# Designing a Helical Binder for a Mixed Charged and Greasy Surface on a PIN Domain

The target is a PIN domain-containing protein, a member of a family best known for enzymes that cut RNA. The binder is a 63-residue minibinder. Every structure and every change in binding described here was computed, not measured, so whether any of these designs truly binds is unknown.

Target sequence: MSTHFETVVLDSQGLSAWVAQDRKVLAMFQVFHGMGADLVVSANTIVEVSHSRVNLPRLNWALSRVKVEPVTEQAAKAAAELLKSAGLHGHKYAIDATVAEAALRQPPPVAVLTSDTDDMAKLCNDRVRLIAL

Starting binder sequence: NMSREEKKEFYTFKLDFLMQLIKESNGDPDLVAEMKRLIKRAREAGLPDILPEFEEFLREVEQ

Co-folded model of the target and the binder:
């Protein structure tokens, strides 16, 4: 009962893998969907995955399947507090911090799908479940 | 439209992932139920050869 995730948050690696149609990531999404979880990305994750002429139709398809959380002024200030509390430098971790902030606002239980569990753990401080890619 | 080998890979990824989640939750009964459902669907899809490992795992969990 307590391991039913209400929300799964993707970082840029998770979204990129989805756009690339990675079968392992697609299988994870089907398991989460079967359990009724909502998929969420921070709006900044879109910026991070879009650094080239990425397959835009696939990206748009993936985005139509998720809730995109805006990075408002309030969200940015909360993310900055996460960086400060974790002792992390904003230049390197700004986007990760906005992903963590979005995750911490979601209805629990929350999972974050990431290949960078060490950095995400510092930002989320054990308040979400980190699932390695 | 997936080949039989592609279906095997996809079901194996799902079952492996569920097995990981069940282990981390010490046998969450809702996850166990979902795994049983996926095993049934894999068998109906003609993929019984991937199932013994997962069926053995479930027997151990439900002891």
């Amino acid at each position: 009962m307590s391991t039913h995730f209400e929300t799964v948050v993707l970082d840029s690696q998770g979204l990129s893998a989805w756009v690339a149609q990675d079968r392992k990531v697609l299988a994870m999404f089907q398991v989460f969907h079967g359990m009724g979880a909502d998929l969420v990305v921070s709006a900044n994750t879109i910026v991070e995955v879009s650094h080239s002429r990425v397959n835009l139709p696939r990206l748009n398809w993936a985005l139509s399947r998720v809730k995109v959380e805006p990075v408002t002024e309030q969200a940015a200030k909360a993310a900055a507090e996460l960086l400060k509390s974790a002792g992390l430098h904003g230049h390197k971790y700004a986007i990760d911090a906005t992903v963590a902030e979005a995750a911490l606002r979601q209805p629990p239980p929350v999972a974050v799908l990431t290949s960078d569990t060490d950095d995400m753990a510092k930002l989320c401080n054990d308040r979400v479940r980190l699932i390695a890619l | 439209n997936m080949s039989r080998e592609e279906k095997k890979e996809f079901y194996t990824f799902k079952l492996d992932f569920l097995m990981q989640l069940i282990k981390e939750s010490n046998g969450d009964p809702d996850l166990v139920a979902e795994m049983k459902r996926l095993i049934k669907r894999a068998r109906e899809a003609g993929l019984p050869d991937i199932l013994p490992e997962f069926e053995e795992f479930l027997r151990e969990v439900e002891q």

The site poses a mixed chemical problem. One end of a target helix presents two positive side chains, Arg23 and Lys24. Further along, the surface turns greasy, with Leu26, Ala27, Met28, Val31, Phe32 and Met35, interrupted by the polar Gln30. Ile131 adds to the greasy area from a strand, and Arg129 adds another positive charge. Beside these lies a loop, Ser2 to Phe5, that can form hydrogen bonds. A binder must satisfy charge, grease and polar groups within one small footprint.

The starting binder met this surface mainly with its first helix. Glu6 paired with target Arg23, Phe10 and Phe13 covered the charged end, Lys14 reached Gln30, and Phe17 and Leu18 covered the greasy stretch. Glu24 paired with target Arg129. Asp28, in the binder's loop, bonded to target Thr3, and Leu31 on the second helix touched target Met35. Each variant below was compared with the best design so far.

## M2Y, E6D, F17I and L18I

M2Y, E6D, F17I and L18I together, binder against the target: a large predicted regression from the best design so far, which was kept. Phe17 had covered target Met28, Val31, Phe32 and Ile131, Leu18 had touched Val31, and Glu6 had paired with Arg23; Met2 had only grazed Arg23. The model could not place the variant with confidence, so its new contacts cannot be read. Losing the broad ring at position 17 may have contributed, but the four replacements came together and none can be blamed alone.

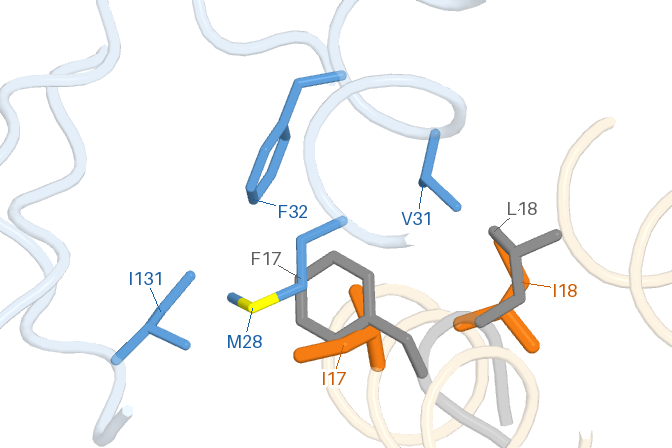
Close-up of F17I and L18I near target Met28, Val31, Phe32 and Ile131, with the old side chains gray, the new ones orange and the target's residues blue. In every panel, a dashed line is a polar contact in that particular model; only those that persist from model to model count as bonds in the text.

## E6D, F13L, F17W and D28E

On this prediction, combining E6D, F13L, F17W and D28E would make binding much weaker, and the starting design remained the best so far. Phe13 had lain against target Arg23 and Lys24, while Asp28 had bonded to Thr3 in the target's loop. E6D and D28E kept their negative charges but altered side-chain length, F13L removed a ring, and F17W enlarged one. Again no trustworthy placement emerged, so the contacts don't show which replacement mattered.

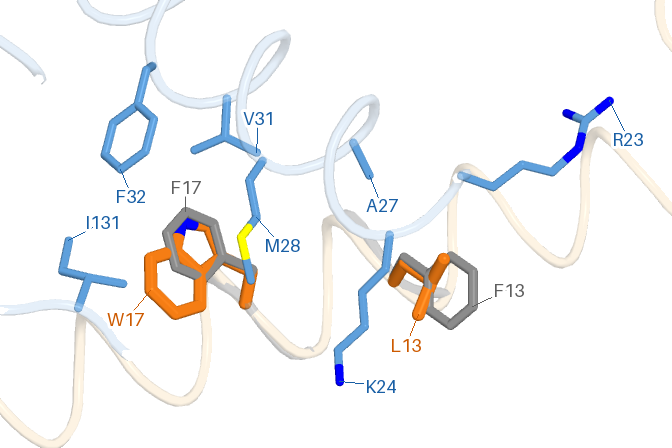
Close-up of F17W and F13L, laid onto the earlier design's pose, near target Arg23, Lys24, Ala27, Met28, Val31, Phe32 and Ile131.

## F13Y

What F13Y did, basically, was leave predicted binding about as it was, and the replacement was not carried forward. On the first helix, Phe13 rested against target Arg23 and Lys24, and Tyr13 did the same. The two side chains share an aromatic ring and differ by one hydroxyl, so the likely reason is that the ring supplied most of the contact in both.

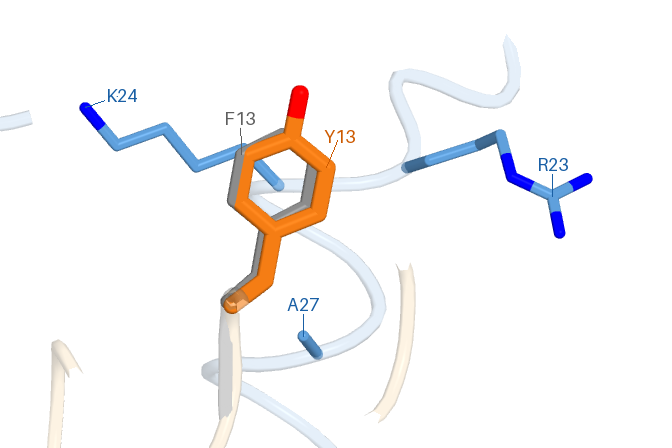
Close-up of F13Y near target Arg23, Lys24 and Ala27.

## F10Y

Engineered into the best design so far, the F10Y mutation was predicted to loosen binding to the target greatly, and it was set aside. Phe10, one helical turn before Phe13, had covered target Leu26, Ala27 and Gln30. The variant had no reliable placement from which to read Tyr10's contacts. The added hydroxyl is the only chemical difference, yet the contacts don't explain why it should cost so much.

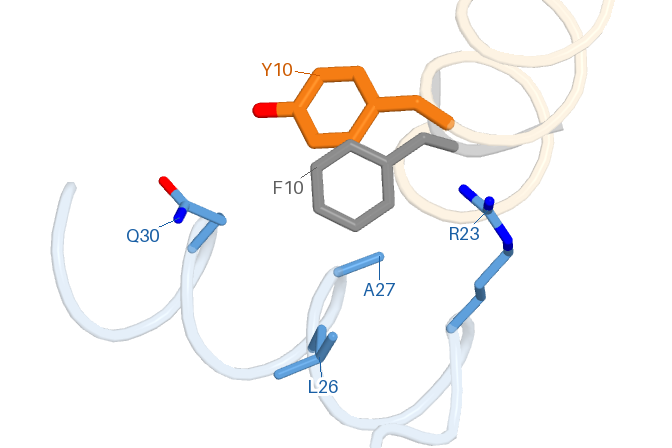
Close-up of F10Y near target Arg23, Leu26, Ala27 and Gln30.

## F13V

F13V, binder against the target: a large predicted regression from the best design so far, which stayed in place. Phe13's contacts with target Arg23 and Lys24 could not be compared with Val13's, because the variant was not confidently placed. Valine is much smaller than phenylalanine, so it probably offered too little surface to cover two long, charged side chains.

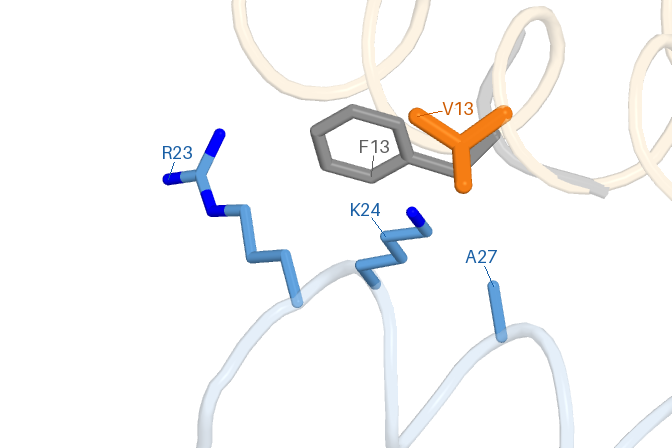
Close-up of F13V near target Arg23, Lys24 and Ala27.

## F10Q

On this prediction, F10Q would make binding no different, to within a small margin, and the best design so far was unchanged. Phe10 had covered target Leu26, Ala27 and Gln30; Gln10 made only faint contact with Ala27 and Gln30. Contact was lost without a matching predicted cost, which the contacts alone don't explain. Since a polar side chain was tolerated here, polarity by itself cannot account for the poor result with Tyr10.

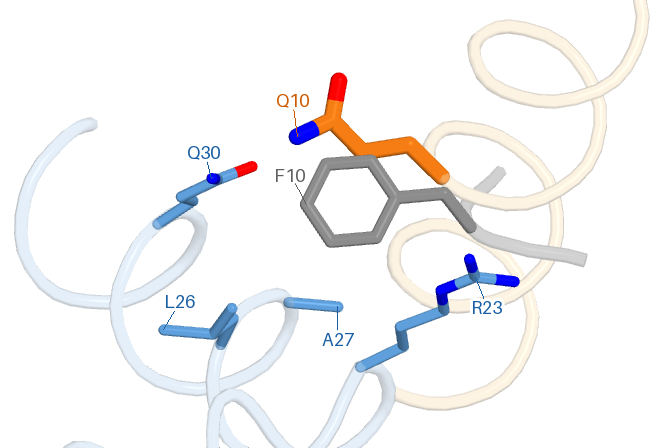
Close-up of F10Q near target Arg23, Leu26, Ala27 and Gln30.

## L31F

What L31F did, basically, was boost predicted binding, and this variant became the best design so far. Leu31, on the second helix, had touched only target Met35. Phe31 kept that contact and added one with His4 in the target's loop. The larger side chain probably covered more of the surface between the two.

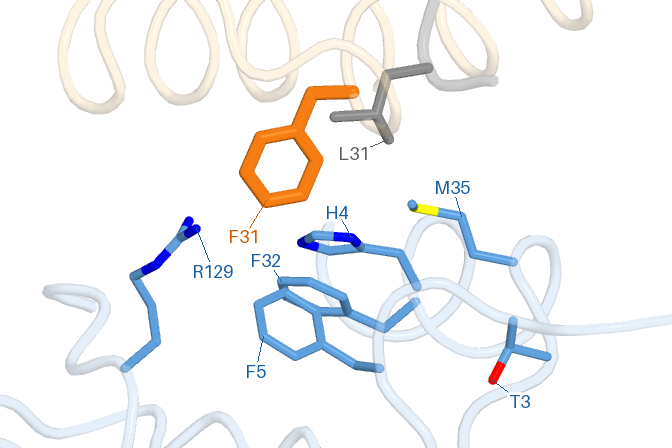
Close-up of L31F near target Thr3, His4, Phe5, Phe32, Met35 and Arg129.

## E9D

Engineered into the best design so far, the E9D mutation was predicted to loosen binding to the target, and it was not kept. Glu9, on the first helix, had both paired with target Arg23 and lain against it. Asp9 held the salt bridge but lost the close packing, and a new hydrogen bond from the binder's Asp30 to target Ser2 did not make up the difference. Aspartate carries the same charge on a shorter side chain, so reach was probably the issue.

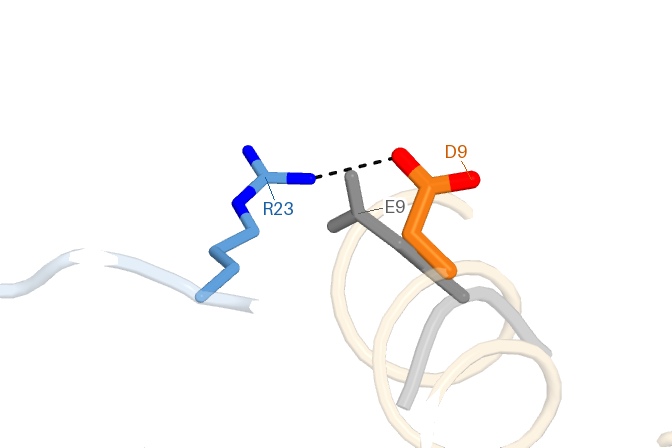
Close-up of E9D near target Arg23.

## F13K

F13K, binder against the target: a large predicted regression from the best design so far, which was retained. Phe13 had covered target Arg23 and Lys24. Lys13 had no confident placement, but its chemistry suggests a reason: it brings a positive charge to a part of the target that is already positive, where repulsion is likely.

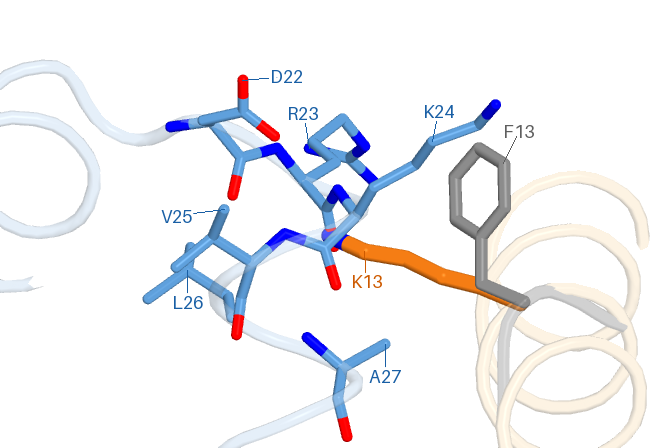
Close-up of F13K, laid onto the earlier design's pose, near target Asp22, Arg23, Lys24, Val25, Leu26 and Ala27.

## K14F

On this prediction, K14F would make binding much weaker, and the L31F design remained the best so far. Lys14, near the middle of the first helix, had rested against target Ala27, Gln30 and Val31 and formed a hydrogen bond to Gln30. The model gave no dependable position for Phe14. A bulky, rigid ring may fit poorly where a slender, flexible chain had been, and it could not replace the hydrogen bond.

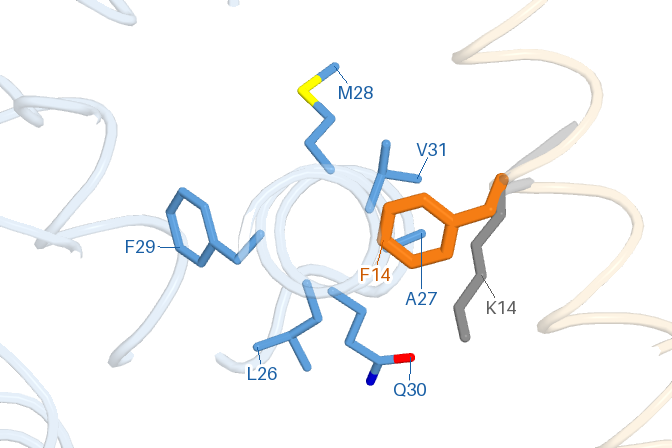
Close-up of K14F, laid onto the earlier design's pose, near target Leu26, Ala27, Met28, Phe29, Gln30 and Val31.

## D30S

What D30S did, basically, was improve predicted binding, and the variant became the best design so far. Asp30, at the start of the second helix, had formed a hydrogen bond to target His4. Ser30 bonded to Thr3 instead and lay against His4. Serine is small and uncharged but still polar, which probably suited close contact with this polar part of the loop.

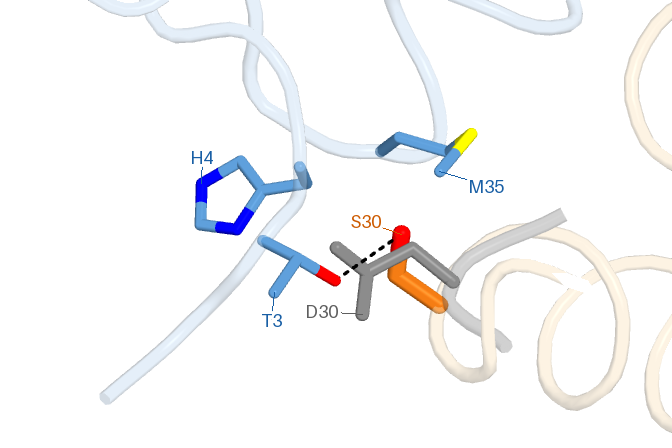
Close-up of D30S near target Thr3, His4 and Met35.

## K14M

Engineered into the best design so far, the K14M mutation was predicted to tighten binding to the target, and it was carried forward. Met14 kept Lys14's contacts with target Ala27, Gln30 and Val31 but gave up the hydrogen bond to Gln30. Elsewhere, the binder's Phe10 lost a contact with Arg23. Methionine is about as long and flexible as lysine but has no charge, so it probably sat more comfortably against the greasy Ala27 and Val31.

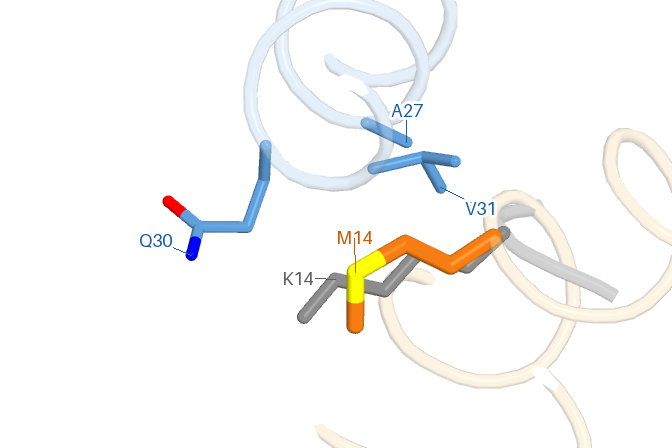
Close-up of K14M near target Ala27, Gln30 and Val31.

## F13V, now beside Met14

F13V, tried again in the newer design, binder against the target: a predicted regression from the best design so far, which was kept. This time the variant could be placed. Phe13 had lain against target Arg23 and Lys24, whereas Val13 touched only Ala27. That fits the earlier inference that valine is too small to cover the charged pair.

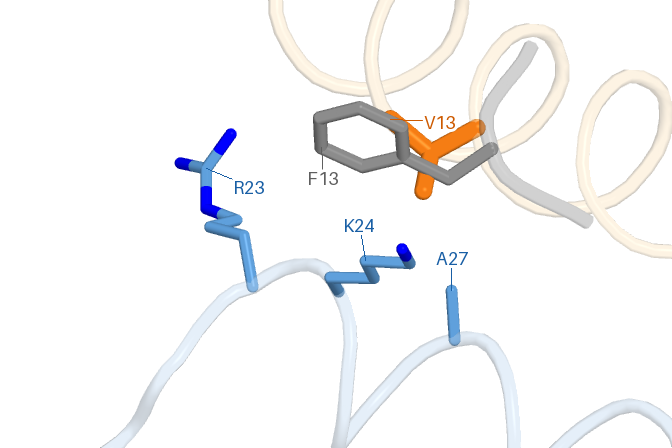
Close-up of F13V near target Arg23, Lys24 and Ala27.

## E34H

On this prediction, E34H would make binding weaker, and the best design so far stood. Glu34, on the second helix, had rested against target Met35. His34 kept that contact and added Gly34. More contact thus came with a worse prediction, and the contacts don't explain why.

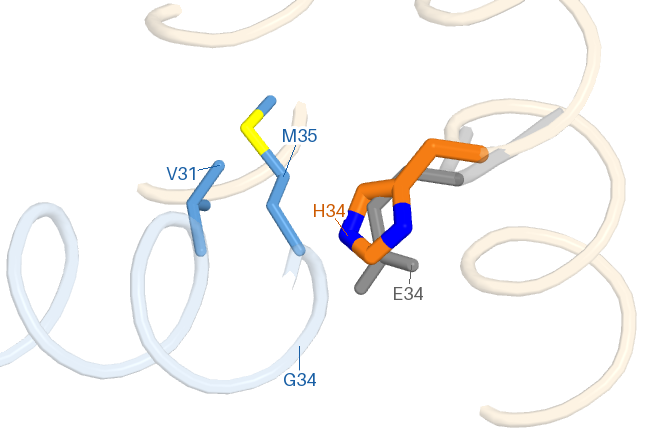
Close-up of E34H near target Val31, Gly34 and Met35.

## F31Q

What F31Q did, basically, was leave predicted binding about as it was, so Phe31 was retained. Phe31 had by now settled against target Phe5 and Met35, and Gln31 kept only Met35. Meanwhile the binder's Leu18 gained contact with Met35, and its Glu34 with Gly34. Those gains may have offset the loss at Phe5.

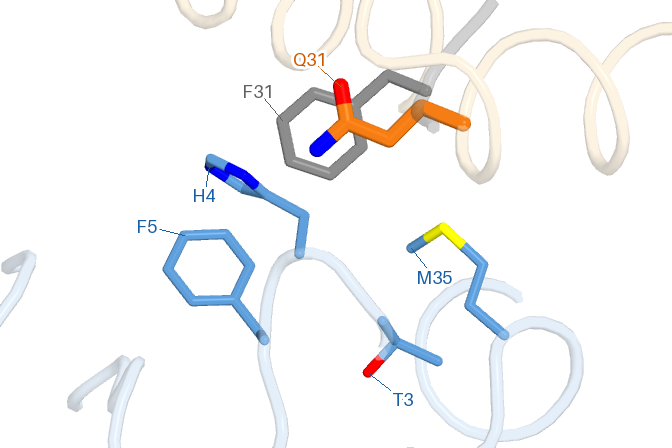
Close-up of F31Q near target Thr3, His4, Phe5 and Met35.

## F10M, F13L, D28S and L38I

Engineered together into the best design so far, F10M, F13L, D28S and L38I were predicted to tighten binding to the target, and the variant became the new best. Met10 kept Phe10's contacts with target Leu26 and Ala27, exchanging Gln30 for Arg23. Leu13 held Arg23 but let go of Lys24. Ser28 kept one hydrogen bond to Thr3, losing another to that residue's backbone along with contacts on Ser2 and Thr3. Ile38 lost a faint touch on Val31, while the unchanged Glu9 gained contact with Arg23. Flexible Met10 may have helped by reaching Arg23, but the four replacements were never separated, so the credit is shared.

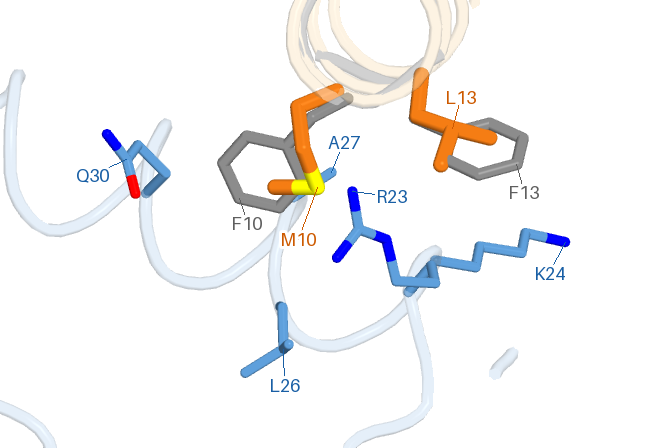
Close-up of F10M and F13L near target Arg23, Lys24, Leu26, Ala27 and Gln30.

## M35F

M35F, binder against the target: no real predicted change from the best design so far, and the replacement was not adopted. The binder's own Met35, on its second helix, had no steady contact with the target, and neither did Phe35. With nothing nearby to touch, a larger side chain probably had little to offer.

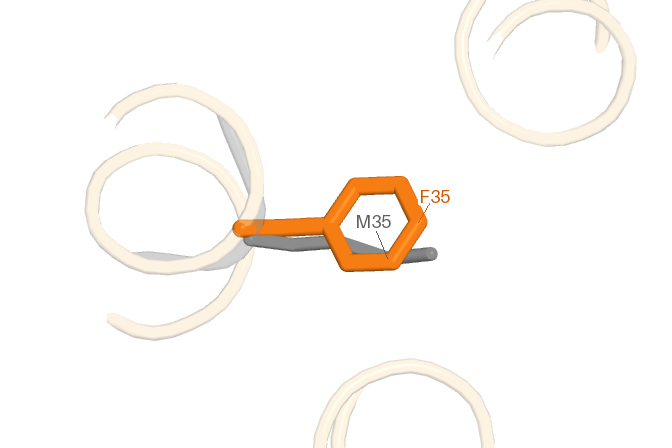
Close-up of M35F, with no target residue close enough to be drawn.

## The best design overall

The best design overall was the one that combined L31F, D30S and K14M with the group F10M, F13L, D28S and L38I. It was predicted to bind far better than the starting design, and its modelled interface was confident.

Final binder sequence: NMSREEKKEMYTLMLDFLMQLIKESNGSPSFVAEMKRIIKRAREAGLPDILPEFEEFLREVEQ

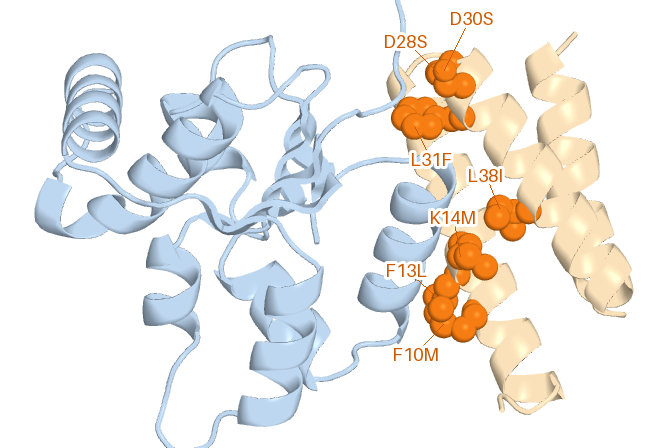
The whole final complex, with the target pale blue, the binder pale orange and the side chains that differ from the start shown as orange spheres.

## What this target wants from a binder

The predictions favor a first helix that changes character along its length. Near target Arg23, they favor a negative charge with reach: Glu9 did better than Asp9. Position 13 wants a side chain large enough to cover Arg23. Phenylalanine and tyrosine served about equally, and leucine appeared in the best design but also in a failed combination. Valine and a positively charged lysine are best avoided there.

Over Ala27 and Val31, the predictions favor a slender, flexible, uncharged side chain at position 14, where methionine surpassed lysine and phenylalanine fared badly. Position 10 is harder to read: glutamine was tolerated, tyrosine was not, and methionine succeeded only as part of a group. Phe17 and Leu18 cover the greasy center in the final model. Their replacements failed only in combinations, so keeping them is the cautious choice, not a proven need. Glu24, paired with target Arg129, was never varied.

Toward the target's loop, small polar side chains are favored: Ser30 clearly, and Ser28 with the doubt that attaches to a grouped change. At position 31, phenylalanine improved on leucine, though glutamine later matched it. Glu34 was preferred to histidine for reasons the contacts don't reveal. Position 35 of the binder, which doesn't touch the target, offered nothing to gain from added bulk.